Designing a minibinder against an Agreia spore germination immunoglobulin-like domain

The starting design was a helical minibinder of 94 residues, set against the strands and loops of a bacterial spore germination immunoglobulin-like domain-containing protein from unclassified Agreia. All structures and binding effects here were computed, not measured in a laboratory.

Target sequence: MRPTVQPTNDPEPVPSGVEPVLVIAAADEGGKTASASGYIAGVVEDGGACHFVFEANGKQISADSVGIPDVRTTSCGLVQVPIDGLGSGSWKITLEYTALDANLYTSLSETVKVP

Starting binder: SDAGRKLIVELVLHSLKRFLGEDAAEEVREKADEIGDIEDFFEYVIEFLRDEDDDALEEFMRFLRRHYAATPPNAADFKEILGAFIEQIDRVLQ

Co-folded model of the target and the binder:
């Protein structure tokens, strides 16, 4: 639970911050690849590291892209990973972003079912 | 390919929701289900955005270009389809 109200001279902080957001998280038709795409809200920078993590059946595969500045966000684009040998079931996909200042930010996970 | 087409449609719908709101994205989703041909869908989206204003289509193309640039080359089918869409928008804006 977040701290309770404490009066200060400063206004209450507006919710803002660096937030990776998954746009696409899917097992691709044909069952051979999975795709993820996303962007980073709250930062506009060139050259940060986008790290997409795909996890199923106790196994993990990752793919990387380089952040490209957009108007109000940083784009990570779309990545694809092979999923042969990981099997059907529930897949957990997460976008991790390492900013130019070396701080690490992590998206909410998306769960994707593979039949 | 079918997988690449589906990924493009998902990207378009997310972008429309972001730029124009949920109602606009839902309207376009219904049309995506009716329109089987991806090039006809692209024409529909372009006309939809132009009805909002010329700035909407340009901002949309800029978003797609950034997404294209950030996408590694191994997503080749997706990049080919996205690139064709960007070229179509660019021709309309000239």
């Amino acid at each position: 639970m977040r701290p309770t109200v404490q009066p200060t001279n400063d206004p209450e902080p507006v919710p803002s911050g660096v937030e990776p957001v998954l746009v696409i998280a899917a097992a691709d038709e044909g069952g051979k690849t999975a795709s993820a795409s996303g962007y980073i809200a709250g930062v506009v920078e060139d050259g940060g590291a986008c790290h997409f993590v795909f996890e199923a059946n106790g196994k993990q595969i990752s793919a990387d892209s380089v952040g490209i500045p957009d108007v109000r966000t940083t784009s990570c684009g779309l990545v694809q990973v092979p999923i042969d040998g990981l099997g059907s079931g529930s897949w957990k996909i997460t976008l991790e972003y390492t900013a130019l200042d070396a701080n690490l930010y992590t998206s909410l996970s998306e769960t994707v079912k593979v039949p | 390919s079918d997988a690449g087409r589906k990924l493009i449609v998902e990207l378009v719908l997310h972008s429309l929701k972001r730029f124009l709101g949920e109602d606009a994205a839902e309207e376009v989703r219904e049309k995506a289900d009716e329109i089987g041909d991806i090039e006809d869908f692209f024409e529909y989206v372009i006309e939809f955005l132009r009805d909002e204003d010329d700035d909407a289509l340009e901002e949309f193309m800029r978003f797609l270009r950034r997404h294209y640039a950030a996408t590694p080359p191994n997503a080749a089918d997706f990049k080919e389809i996205l690139g064709a869409f960007i070229e179509q928008i660019d021709r309309v804006l000239q």

The binder's helix 1 lay across target Val23, Ile24, Ser35 and Tyr39. Helix 4 and the following loop covered the target's stretch from Ser65 to Gln80, while binder Phe78, in helix 5, rested on target Leu78.

Candidate 1. Carrying glutamate 10 to proline, alanine 69 to proline and phenylalanine 78 to tyrosine, the binder was predicted to attach far less firmly. It found no reliable placement. Binder Glu10 had rested on target Ile24, and Ala69 had grazed target Ile68. Proline lacks the backbone hydrogen a helix needs, so the changes in helices 1 and 4 were the likely culprits.

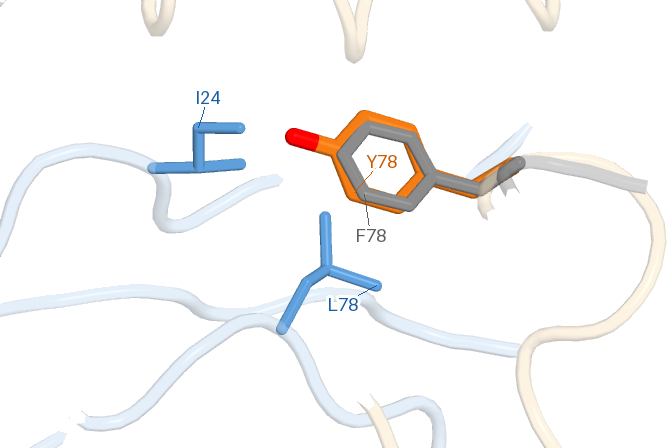
Phenylalanine 78 to tyrosine near target Ile24 and Leu78, with the old side chain gray, the new one orange and target residues blue. Here and below, any dashes link polar atoms that lie close in one sampled model; the text goes by what most predictions agree on, which may be fewer bonds.

Candidate 2. Following lysine 6 to tyrosine and proline 72 to arginine, the binder was expected to bind less tightly. Position 6 traded a salt bridge with target Glu29 for contact with target Ala26. In the loop, position 72 gained hydrogen bonds to the backbone of target Asp64 and Leu78 but left target Val79. Losing proline's rigidity may have outweighed those bonds.

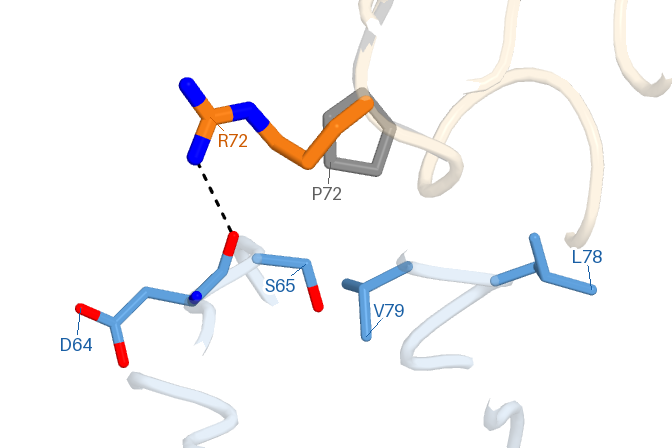
Proline 72 to arginine beside target Asp64, Ser65, Leu78 and Val79.

Candidate 3. The variant with histidine 14 to phenylalanine and histidine 67 to leucine bound, by prediction, about as strongly as the running best. Binder Phe14 kept the contacts with target Val23 and Tyr39. Binder Leu67 stayed against target Gly77 without the hydrogen bond to target Ser75, suggesting that bond was dispensable. Neither change was kept.

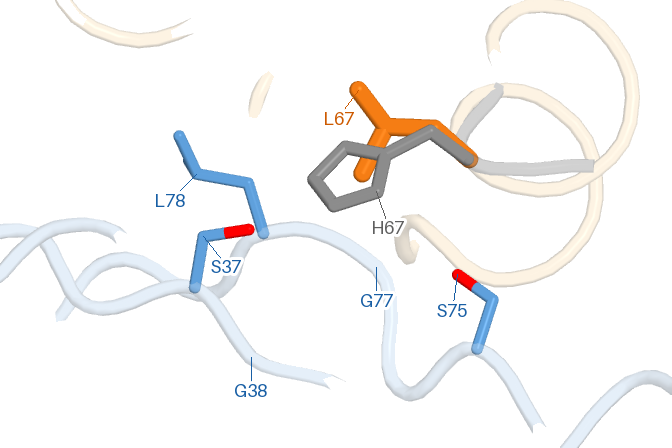
Histidine 67 to leucine near target Ser75, Gly77 and Leu78.

Candidate 4. Following lysine 6 to proline, threonine 71 to tryptophan and alanine 75 to leucine, the modelled complex was far less stable. No dependable arrangement emerged. Binder Thr71 had hydrogen-bonded to the backbone of target Leu78, and Ala75 had sat against target Gln80. Larger side chains may have crowded this loop, though proline in helix 1 was another suspect.

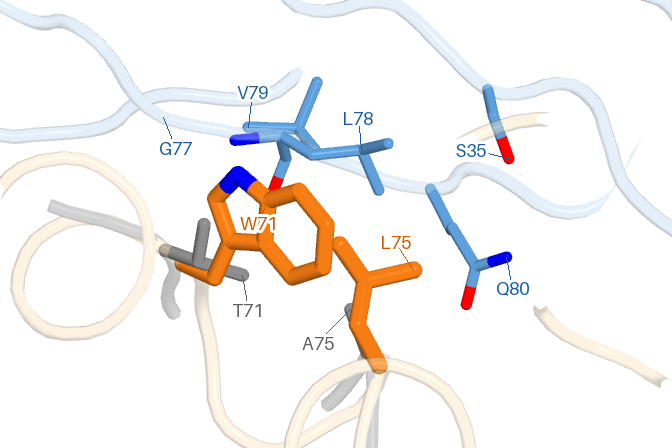
Threonine 71 to tryptophan and alanine 75 to leucine, overlaid on the earlier pose near target Leu78, Val79 and Gln80.

Candidate 5. Leucine 11 to methionine, alanine 69 to aspartate and asparagine 74 to tryptophan were expected to weaken binding greatly. The binder's position became uncertain. The original residues had only brushed the target, Leu11 at Val23 and Ile24, Ala69 at Ile68 and Asn74 at Gln80, and those light contacts did not explain the loss.

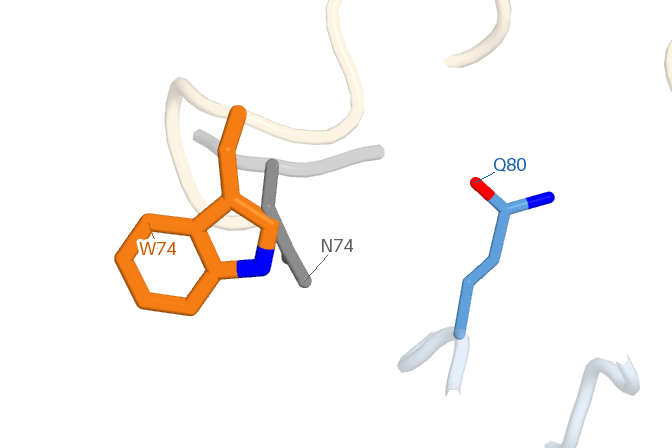
Asparagine 74 to tryptophan, overlaid on the earlier pose beside target Gln80.

Candidate 6. When glutamate 10 to glutamine and leucine 11 to phenylalanine were introduced, predicted binding declined sharply. Binder Phe11 took over target Ile24 as position 10 let go. Binder Arg18 gained a salt bridge to target Asp70, but Leu7 left target Leu78 and Ala70 left target Ser75 and Cys76. The bigger ring may have shifted the binder's seating.

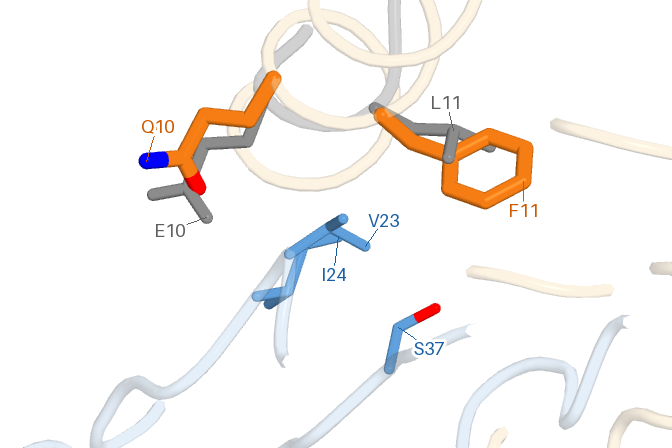
Leucine 11 to phenylalanine and glutamate 10 to glutamine near target Val23, Ile24 and Ser37.

Candidate 7. Carrying alanine 3 to tyrosine and phenylalanine 78 to leucine, the binder was computed to attach much less firmly. It could not be placed with confidence. Binder Ala3 had skimmed target Asp28 and Glu29, and Phe78 had covered target Leu78. Either added bulk at the former or the missing ring at the latter could have been responsible.

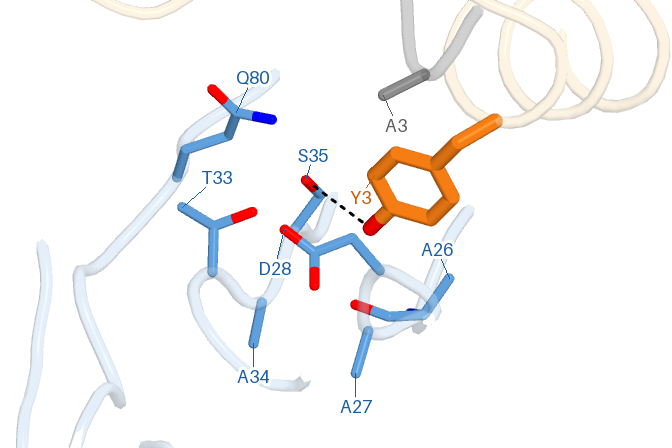
Alanine 3 to tyrosine near target Ala26, Asp28 and Ser35.

Candidate 8. Following aspartate 2 to glutamate and arginine 66 to alanine, the binder was predicted to bind far more tightly. Position 2 no longer sat near the like charge of target Glu29. Binder Ala66 touched target Asp70 but lacked arginine's hydrogen bond to the backbone of target Pro69. The smaller residue may have let helix 4 settle, since binder Glu59 now formed a salt bridge with target Arg72 and binder Arg62 met target Val71. This became the running best.

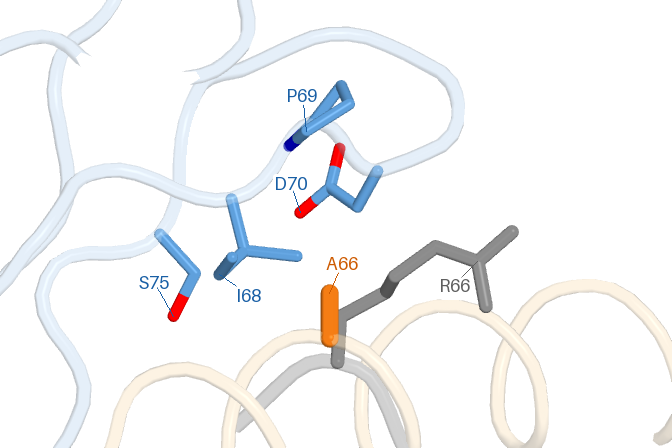
Arginine 66 to alanine beside target Ile68, Pro69, Asp70 and Ser75.

Candidate 9. The variant with glutamate 10 to lysine and phenylalanine 63 to leucine bound more strongly than the running best in the prediction. Binder Lys10 still lay on target Ile24, and Leu63 still only grazed target Asp70. The contacts offered little explanation, although a positive charge may have suited this acidic target. Both changes were carried forward.

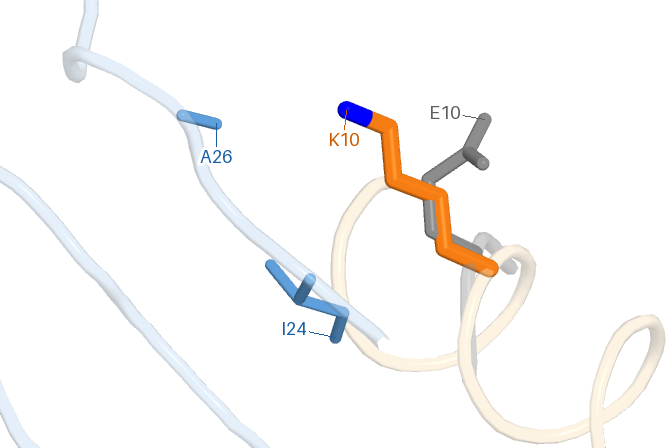
Glutamate 10 to lysine beside target Ile24 and Ala26.

Candidate 10. Following leucine 11 to glutamine and arginine 18 to lysine, the modelled complex was about equally stable. Binder Gln11 hydrogen-bonded to target Ser37. Binder Lys18 stayed on target Tyr39, adding a salt bridge to target Asp70 and a hydrogen bond to target Thr73. These bonds perhaps only repaid the cost of shedding water, and neither change was kept.

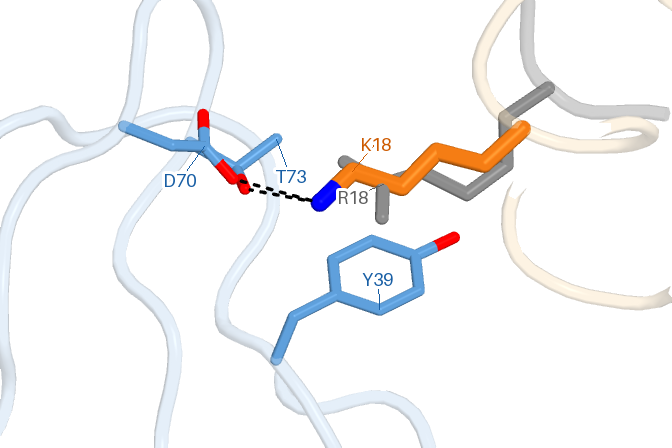
Arginine 18 to lysine near target Tyr39, Asp70 and Thr73.

Candidate 11. Leucine 63 to phenylalanine, alanine 66 to arginine and aspartate 77 to alanine were expected to weaken binding markedly. Position 77 made no lasting contact either way. Binder Arg66 regained its bond to target Pro69, while binder Glu59 and Arg62 lost target Arg72 and Val71. This mirrored candidate 8, strengthening the inference that bulk at position 66 held helix 4 away.

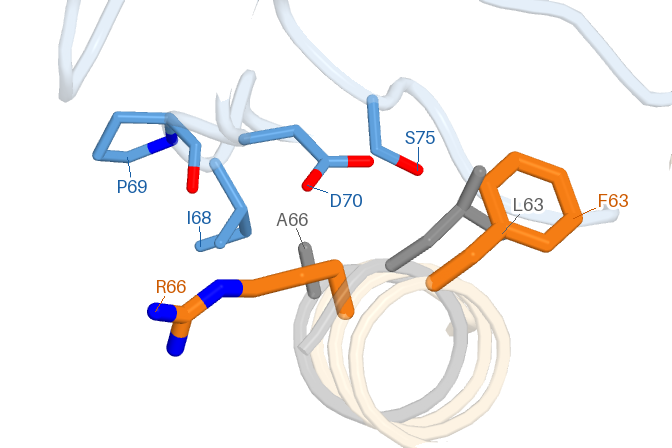
Alanine 66 to arginine and leucine 63 to phenylalanine near target Ile68, Pro69 and Asp70.

Candidate 12. When leucine 11 to lysine, glutamate 59 to arginine and phenylalanine 78 to leucine were introduced, computed binding fell steeply. No trustworthy pose remained. Binder Arg59 would have put a like charge where glutamate had paired with target Arg72. The ring over target Leu78 was also gone again, so the cause could not be isolated.

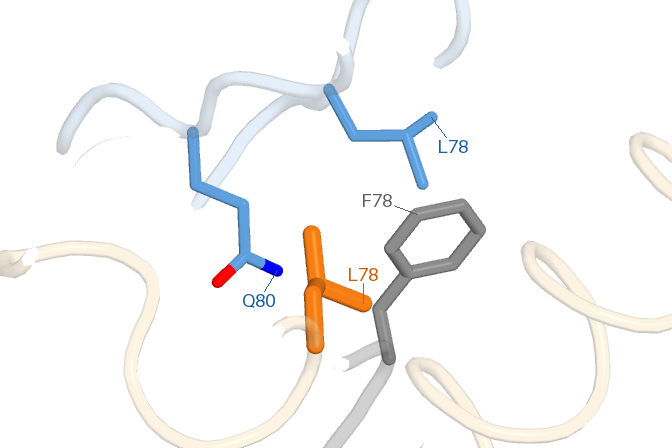
Phenylalanine 78 to leucine near target Leu78 and Gln80.

Candidate 13. Carrying arginine 18 to leucine, arginine 62 to tyrosine and alanine 66 to leucine, the binder was predicted to attach far less firmly. Binder Leu18 kept target Tyr39, but Tyr62 lost target Val71, and positions 66 and 69 both left target Ile68. Crowding at position 66 was again plausible, as was the loss of positive charge.

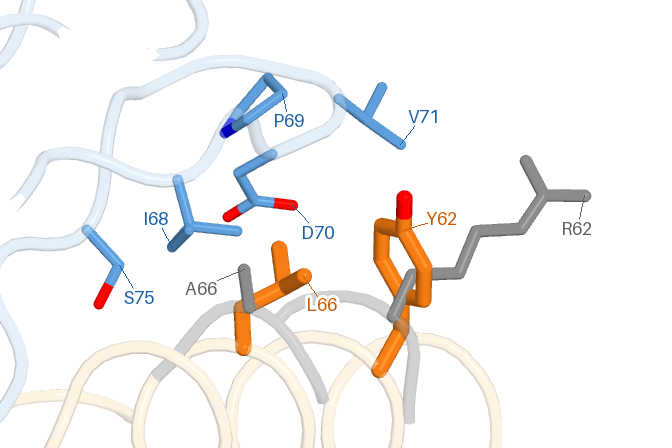
Alanine 66 to leucine and arginine 62 to tyrosine near target Ile68, Asp70 and Val71.

Candidate 14. Following lysine 6 to arginine, alanine 69 to lysine and phenylalanine 78 to tyrosine, the binder was expected to bind more tightly. Binder Lys69 and Tyr78 preserved the contacts with target Ile68 and Leu78, and Ala70 regained target Ser75. The gain came despite position 6 losing its salt bridge to target Glu29 and binder His67 its bond to target Ser75. Added positive charge may have helped. This became the running best.

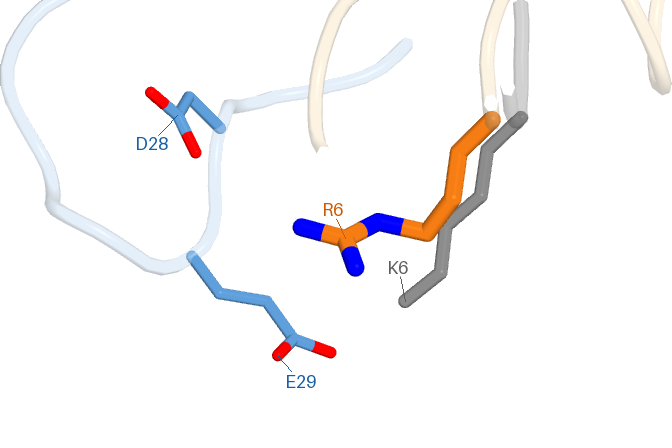
Lysine 6 to arginine near target Asp28 and Glu29.

Candidate 15. The variant with alanine 3 to serine, aspartate 51 to glycine and arginine 62 to alanine was modelled as binding about as strongly as the running best. Binder Ser3 still brushed target Asp28, and position 51 stayed off the interface. Binder Ala62 hardly reached target Val71, suggesting that arginine's contact there was not essential. None was kept.

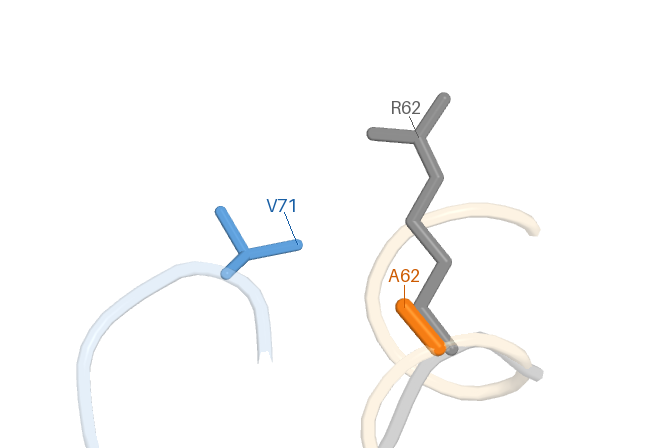
Arginine 62 to alanine beside target Val71.

Candidate 16. Following leucine 7 to asparagine and isoleucine 46 to alanine, the predicted complex was less stable. Binder Asn7 hydrogen-bonded to target Asp28 and Ser35, but binder Thr71 stopped packing against target Leu78. A polar amide may have suited this partly hydrophobic patch poorly. Alternatively, trimming Ile46, away from the target in helix 3, may have loosened the fold.

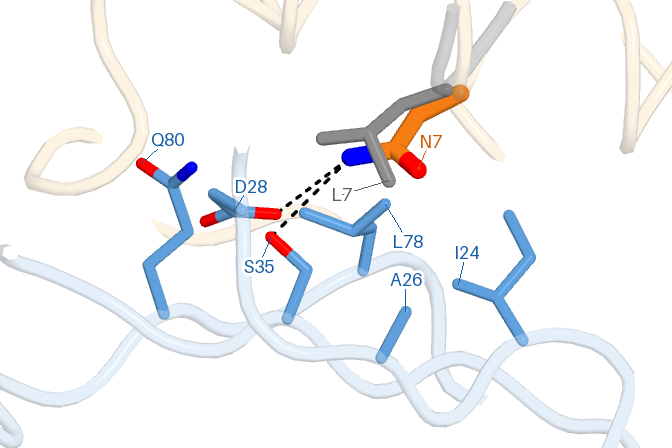
Leucine 7 to asparagine among target Ile24, Asp28, Ser35 and Leu78.

Candidate 17. Alanine 3 to serine, leucine 20 to valine and phenylalanine 60 to methionine were expected to leave binding about as it was. Binder Ser3 just reached target Asp28, as alanine had. The other changes preserved hydrophobic character at positions without steady target contact. The running best stood.

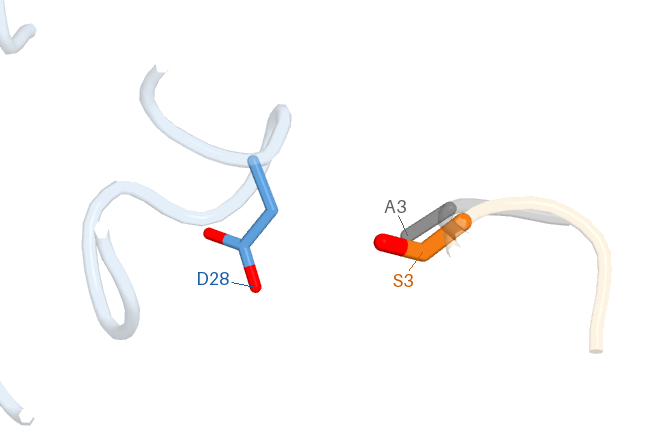
Alanine 3 to serine beside target Asp28.

Candidate 18. When histidine 14 to arginine and alanine 66 to leucine were introduced, predicted binding dropped heavily. Binder Arg14 stayed on target Val23 and added a hydrogen bond to its backbone. Binder Leu66 still touched target Asp70, but Arg62 lost target Val71, consistent with a larger residue at position 66 displacing helix 4.

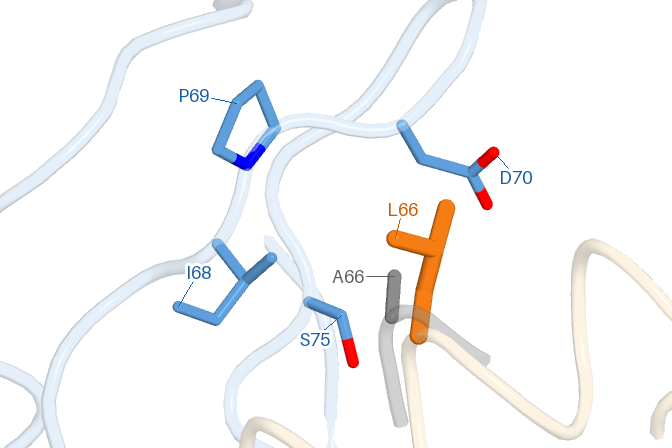
Alanine 66 to leucine near target Ile68, Pro69, Asp70 and Ser75.

Candidate 19. Carrying arginine 6 to glutamine and histidine 67 to leucine, the binder was computed to attach less firmly. Binder Gln6 drew away from target Asp28 and Glu29, while Leu67 kept target Gly77 but lost target Leu78. Since Leu67 had been tolerated in candidate 3, losing the positive charge near the acidic loop seemed the likelier cause.

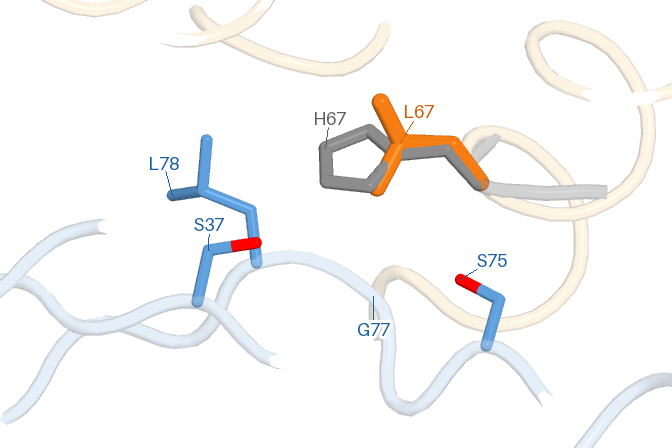
Histidine 67 to leucine near target Ser37, Ser75, Gly77 and Leu78.

The overall best was candidate 14, predicted to bind far better than the start, with a confidently modelled interface. It carried Glu2, Arg6, Lys10, Leu63, Ala66, Lys69 and Tyr78 as its changes.

Final binder: SEAGRRLIVKLVLHSLKRFLGEDAAEEVREKADEIGDIEDFFEYVIEFLRDEDDDALEEFMRLLRAHYKATPPNAADYKEILGAFIEQIDRVLQ

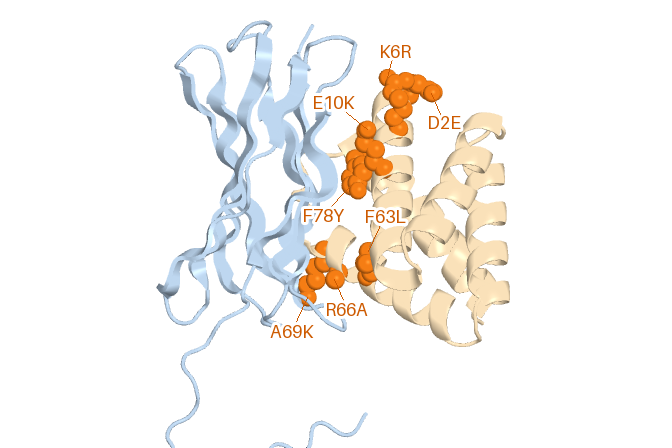
The final complex, with the target pale blue, the binder pale orange and changed side chains as orange spheres.

Although changes always came in groups, the predictions favored a consistent pattern. Target Leu78 was best surrounded by binder Leu7, His67, Thr71 with its hydrogen bond to the target backbone, and an aromatic ring at position 78. Helix 1 laid Lys10, His14 and Arg18 on target Ile24, Val23 and Tyr39, with a positive residue at position 6 near the acidic loop. Helix 4 did best with alanine at position 66, Lys69 and Ala70 against target Ile68, and Glu59 paired with target Arg72. The following loop did best keeping Pro72 and a small Ala75.

The predictions disfavored designs with prolines in the helices, bulk at binder positions 66 and 71, leucine at position 78, or a positive charge facing target Arg72. Extra hydrogen bonds often brought no predicted gain, and a close fit appeared to matter more.